Designing a minibinder for a copper amine oxidase N-terminal domain-containing protein

How does a small helical protein grip a surface where aromatic rings lie among charged side chains and exposed backbone? It must cover the greasy patches without leaving polar groups short of partners. That is the problem posed by our target, a copper amine oxidase N-terminal domain-containing protein from Bacillales. Every structure and binding effect here is computed, and none is measured.

The target sequence: MKKKYWVGIIVAMFLLGNATGAWAGSAWKEVKALFNPSLKVELNGQEIDGVKALQYNGSLYLPAKSVSDYFGLNSKLVFDNKANKLIIGGPMYVHLYDKDTANFFQIVINGNWRPSVMTDNRNLYSNYYMGVDFRLESEKGLSLDEYVKQALKNAFEYVKVNKQTNTKVAGAEAQVIDYETSDTVGKLVFIQKDSSFATLLFFVDRTRYQDKDLKEYDKIISSFNIK

The starting binder, 82 residues long: PREFDFDDDDDFDDDDDEGDDSPPVNLTIDELEAIKELMKEAGFSDDSIYKFAHRLIEYLNQGYNRKARRLLEKLAEQIKAA

In silico complex, binder last:
Amino acid sequence: MKKKYWVGIIVAMFLLGNATGAWAGSAWKEVKALFNPSLKVELNGQEIDGVKALQYNGSLYLPAKSVSDYFGLNSKLVFDNKANKLIIGGPMYVHLYDKDTANFFQIVINGNWRPSVMTDNRNLYSNYYMGVDFRLESEKGLSLDEYVKQALKNAFEYVKVNKQTNTKVAGAEAQVIDYETSDTVGKLVFIQKDSSFATLLFFVDRTRYQDKDLKEYDKIISSFNIK
Amino acid sequence: PREFDFDDDDDFDDDDDEGDDSPPVNLTIDELEAIKELMKEAGFSDDSIYKFAHRLIEYLNQGYNRKARRLLEKLAEQIKAA
């Protein structure tokens, strides 16, 4: 297989994302809407610039981009002409790379979460009450059990372990720990691939905890992938 | 072995980014692996592949779609130039 075809494949995949908005066959129809250039838009007591509203058929309409930007959605507007669908928000792929093993690690999180720590080996994403701390370490000569015992003794000394289960995640050996602290509830997931150890620390505010939050964590764990 | 040439033009003009509705750059793990293998086949050093992957992931994780797109375009150009 010739190497220049690989370059074309990568560029074509990238350019397909750029060209989707130019599809013919749109079902758009013209309507008349009213524009008020003097209309002021206020968010949480602050006037915001650059937001223009249209009145149509008795309703006010705001630009989707403005709504996404000002309401803290950590997602892009995607207009899928093929499906005739406007997507606001959606899943976000978060990656880590272990240079020692040359492996990629990925999870898919809620696109409304915001980053607060982002380093070569750590990504912390959360909203106001729940999140995930995604870490990667490389340590030769350790079993998963040894790594987890060290982590619980050193880095996670403050947690109360409620349950500890051996399992597999993405075909790799893993341990899932249900834990709590004085103000959080969550899961610790440790996953070993060769000398790479991935840690997912899921946390939720104890006073705001709901059953659906655990289902969100299970969904993110299921999205974990290694290459 | 080859070294990836990171552009000195890290300064993306803010004016050029205004009104840009570029689609998100979302790469699957298979696509990232394919990029890594392509760089190996093109003769890039392991260190250069690591630096490129790290920079690309940094942009992807932060949602810097324009920067990620330009980085991929630079890779295509450098492979083609060989």

The binder's first two helices lie against the target's strands, around target H95, Y97 and F104. Each mutant is compared with the reference, the best design up to that point.

1. What happens with Q62W+R69P? Predicted binding is about the same. In the binder's second helix, Q62 rests against target M118, and the broader tryptophan also reaches P115. In the third helix, R69 only grazes target F14 and N18, whereas proline sits against F14. The added nonpolar contact brings no net gain, though one swap could be masking the other.

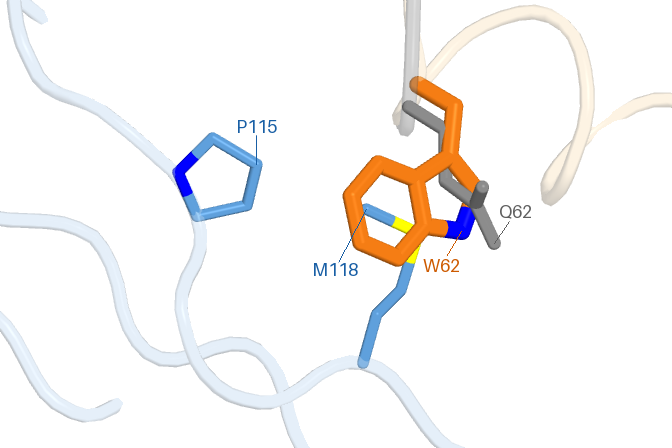
Q62W beside target P115 and M118, with the old side chain gray, the new one orange and the target's residues blue. Throughout, dashed lines are the polar contacts of just the one model drawn; the text counts only contacts that most of the models share.

2. What about R69Y on its own? The mutant ranks level with the reference. Tyrosine turns arginine's glancing touch into contact with target F14. Aromatic rings often pair well, but this one seems to contribute little, so R69 stays.

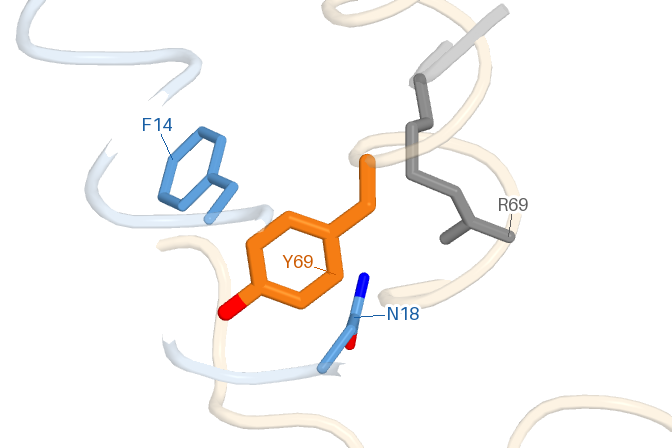
R69Y with target F14 and N18.

3. How does the binder take D21Y+L32F? It ranks worse. Binder D21, in a loop, has no lasting target contact, while L32 in the first helix nestles against target H95 and F104. The mutant cannot be placed reliably, so its new contacts are unknown. Phenylalanine may crowd leucine's space, but we cannot separate that from the loss of the aspartate.

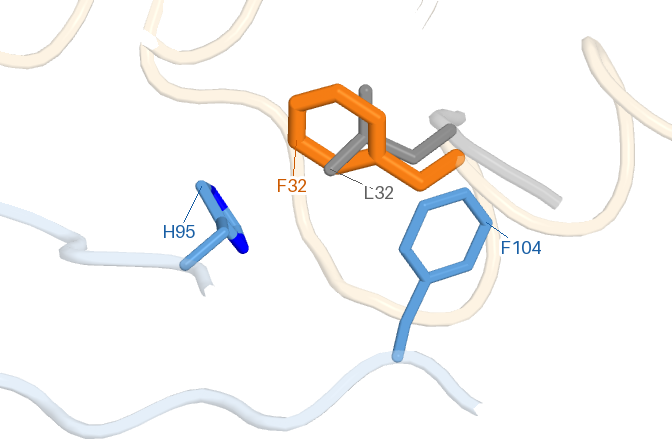
L32F with target H95 and F104.

4. Where does L27Q+A34L take us? Predicted affinity decreases. The binder's loop residue L27 makes a backbone hydrogen bond to target Q106, and A34 in the first helix just brushes target W6. No dependable binding arrangement emerges for the mutant. Glutamine has the same backbone groups as leucine, so any harm there is presumably indirect, and either swap could be responsible.

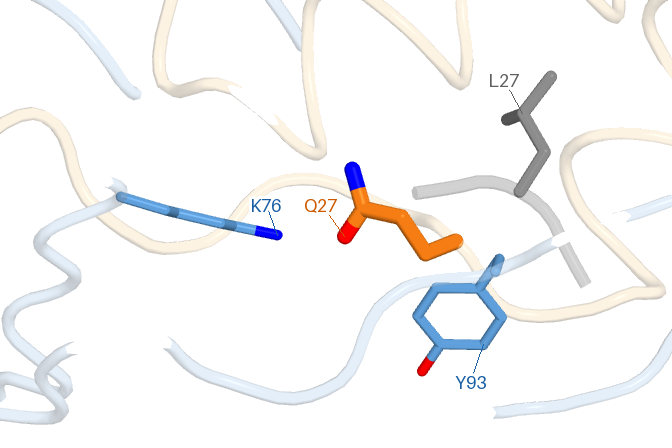
L27Q with target K76 and Y93.

5. What does I29L do? This mutant is predicted to bind more weakly. From the binder's first helix, I29 fits against target F104, F105, Q106, N225, I226 and K227. With leucine, the binder's position becomes uncertain. The side chains are equal in size and similarly greasy, but isoleucine branches nearer the backbone, which suggests that shape matters here.

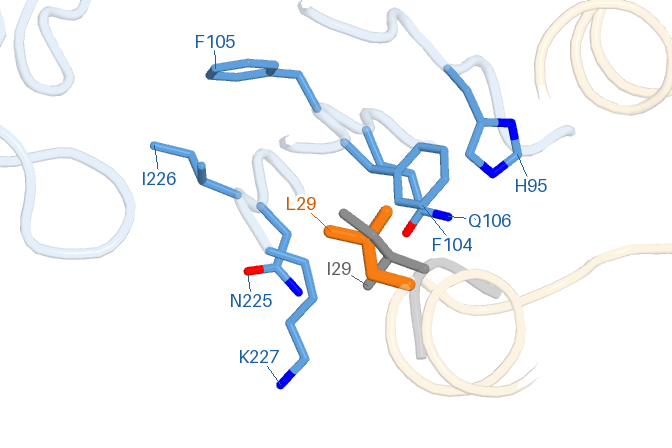
I29L among target H95, F104, F105, Q106, N225, I226 and K227.

6. And E41D? Predicted affinity is essentially unchanged. Binder E41, in the first helix, only skims target K3, and the shorter aspartate keeps the charge without holding any contact. So faint a touch probably offers little to lose.

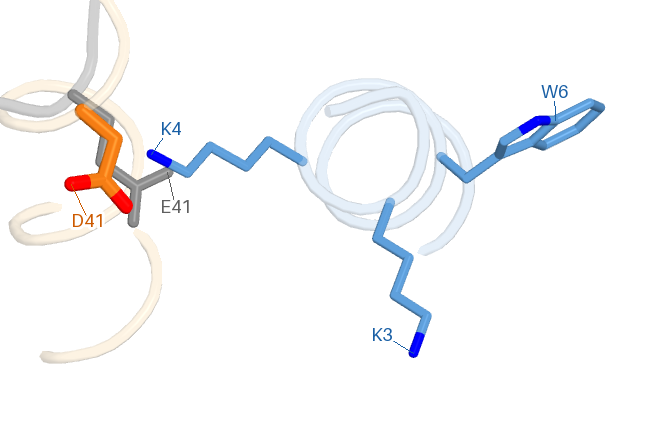
E41D near target K3, K4 and W6.

7. How does I29F fare? The swap is expected to hurt. Isoleucine's fit between target F104, I226 and their neighbors again gives way to a complex that cannot be modelled with confidence. Since both a differently branched chain and a larger ring do worse, the site appears to need more than hydrophobicity. I29 remains.

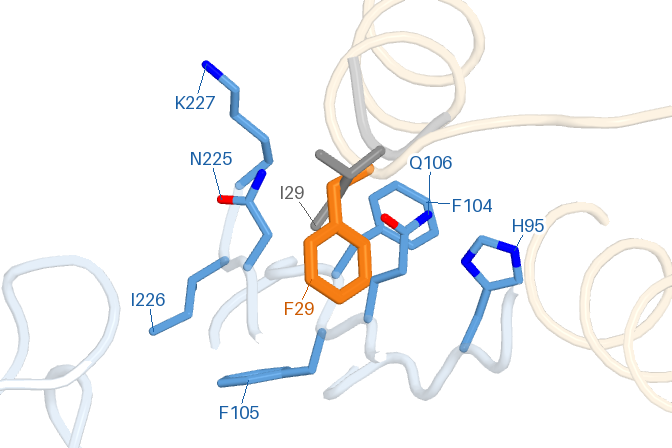
I29F, laid onto the earlier design's pose, with target H95, F104, F105, Q106, N225, I226 and K227.

8. What follows from L38V? The ranking hardly moves. In the binder's first helix, L38 lies against target W6 and V7. The pose shifts with the smaller valine, which meets Y5 and I9 instead. This nonpolar stretch of the target seems to accept more than one arrangement, and the starting design is still the reference.

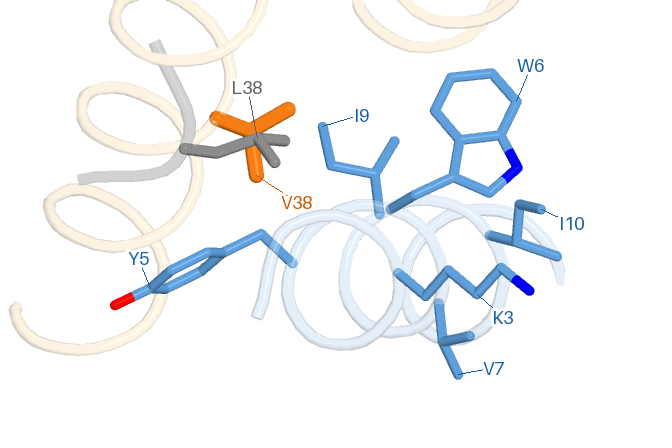
L38V with target K3, Y5, W6, V7, I9 and I10.

9. What is the effect of H54L? Predicted binding is stronger. In the binder's second helix, H54 touches target D120 and hydrogen-bonds to it. Leucine keeps the touch and gives up the bond, while binder N26 comes to rest on target Y93. These contacts do not clearly explain the gain. Perhaps the bond barely repays the cost of displacing water, and leucine suits the helix better. L54 enters the reference.

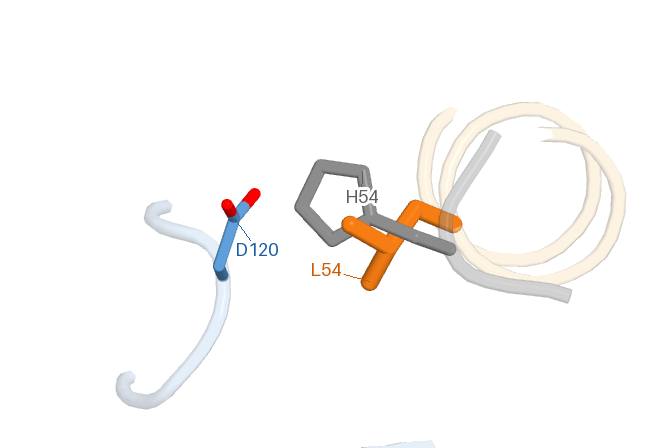
H54L beside target D120.

10. With L54 in place, what does K36R bring? The mutant ranks better. Lysine, in the binder's first helix, leans on target Y97 and F104 and hydrogen-bonds to the backbone of A102. Arginine retains F104 and that bond, but both it and binder I57 lose Y97. Meanwhile, binder N26 gains a bond to the backbone of target P91. Arginine's flat end, rich in hydrogen-bond donors, may suit a backbone carbonyl beside an aromatic ring. R36 is carried forward.

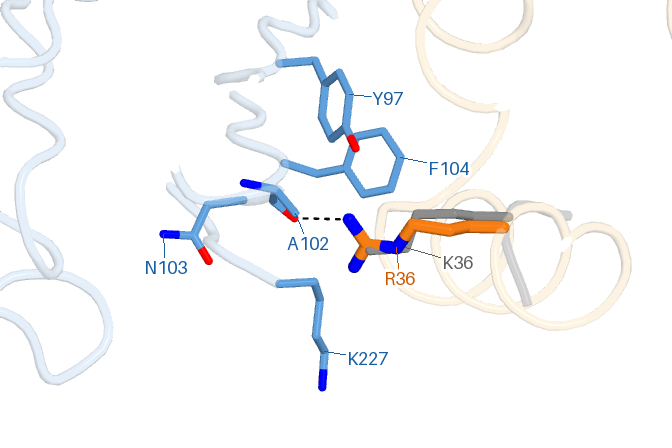
K36R with target Y97, A102, N103, F104 and K227.

11. What comes of Y50D? Predicted affinity increases. Y50, in the binder's second helix, lies against target Y97 and K99. Aspartate keeps both neighbors and adds a hydrogen bond to Y97. Binder I57 also regains Y97, although N26 loses its bond to target P91. A compact polar group plausibly serves the target's tyrosine better than a bulky ring does. The reference now includes D50.

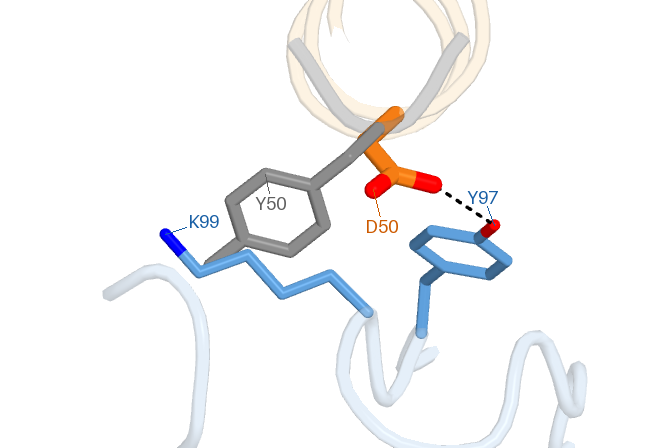
Y50D with target Y97 and K99.

12. What if we now make N26Q+D50H? The mutant is predicted to bind more tightly. Binder N26 has no stable contact in the reference, but the longer glutamine reaches from its loop to hydrogen-bond with the backbone of target P91 and Y93, and lies against Y93. H50 keeps aspartate's contacts and adds a bond to the backbone of target K99. Elsewhere, binder R36 bonds to the backbone of target K227 and I57 meets L96, while binder P24 and N61 leave target V78 and V94, respectively. This comparison alone cannot divide the credit, and both swaps are kept.

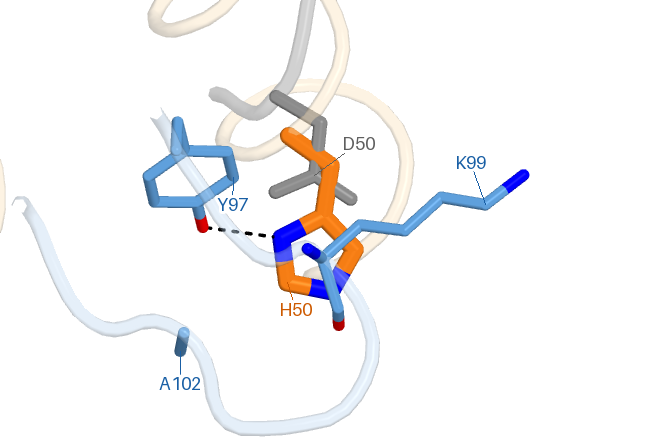
D50H with target Y97, K99 and A102.

13. Does A81E change anything? Predicted binding stays much as it is. Neither alanine nor glutamate engages the target from this spot in the binder's third helix, so the added charge probably faces water. Binder P23 picks up target N18 without evident benefit, and A81 stays.

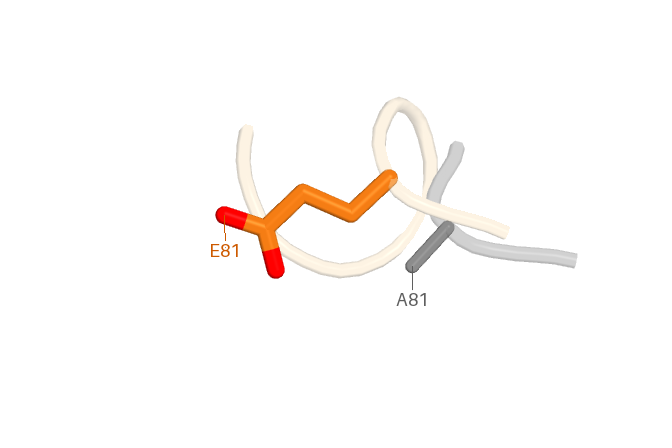
A81E, with no target residue close enough to be drawn.

14. Suppose we make H50D, leaving Q26 in place? It ranks about even with the reference. Aspartate holds the bond to target Y97 and the contacts with Y97 and K99, but lacks the bond to K99's backbone. Binder R36 and I57 lose target K227 and L96, respectively, while L27 gains a backbone bond to target H95. Since either residue serves at position 50, N26Q probably supplies the gain in mutant 12. The reference keeps H50.

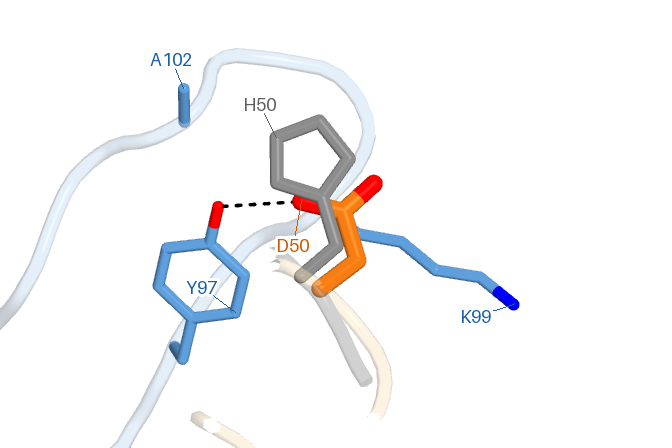
H50D with target Y97, K99 and A102.

15. What does A53L do? It is expected neither to help nor to hurt. In the binder's second helix, alanine already touches target Y97 and F104, and leucine meets the same rings. Binder L27 gains a backbone bond to target H95 and N61 recovers V94, while R36 and I57 lose K227 and L96. There appears to be room for more bulk but no reward for it, so A53 stays.

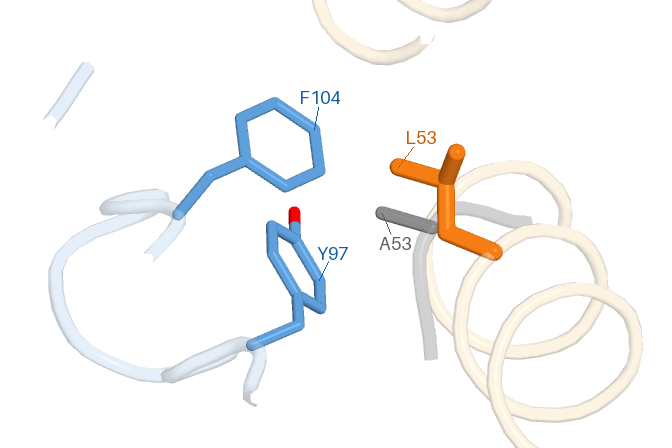
A53L with target Y97 and F104.

The best design is mutant 12, which differs from the start by N26Q+K36R+Y50H+H54L. It ranks far better than the starting binder, and its interface is predicted with confidence.

Its sequence: PREFDFDDDDDFDDDDDEGDDSPPVQLTIDELEAIRELMKEAGFSDDSIHKFALRLIEYLNQGYNRKARRLLEKLAEQIKAA

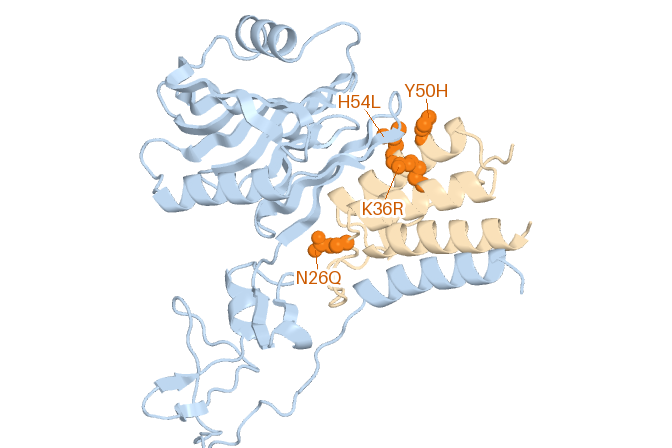
The whole final complex, with the target pale blue, the binder pale orange and the side chains that differ from the start as orange spheres.

So what does this target want? The predictions favor a nonpolar center, with binder I29 against target F104 and I226, and binder L32, A53, I57 and L60 covering the patch formed by H95, Y97 and F104. They prefer leucine to histidine at binder position 54, even beside target D120.

Around that center, they favor polar side chains that reach hydrogen-bond partners: glutamine at 26 for the backbone of target P91 and Y93, arginine at 36 for the backbone of A102, and histidine or aspartate at 50 for Y97. The model also shows binder N61 bonding to the backbone of target H95, and binder D21 and D30 forming salt bridges with target K65 and K227, though no single swap tests these.

The predictions argue against leucine or phenylalanine at 29, and against D21Y+L32F and L27Q+A34L as pairs. They show little return from the swaps tried at 38, 41, 53, 62, 69 and 81, where even added bulk or contact leaves predicted binding about the same.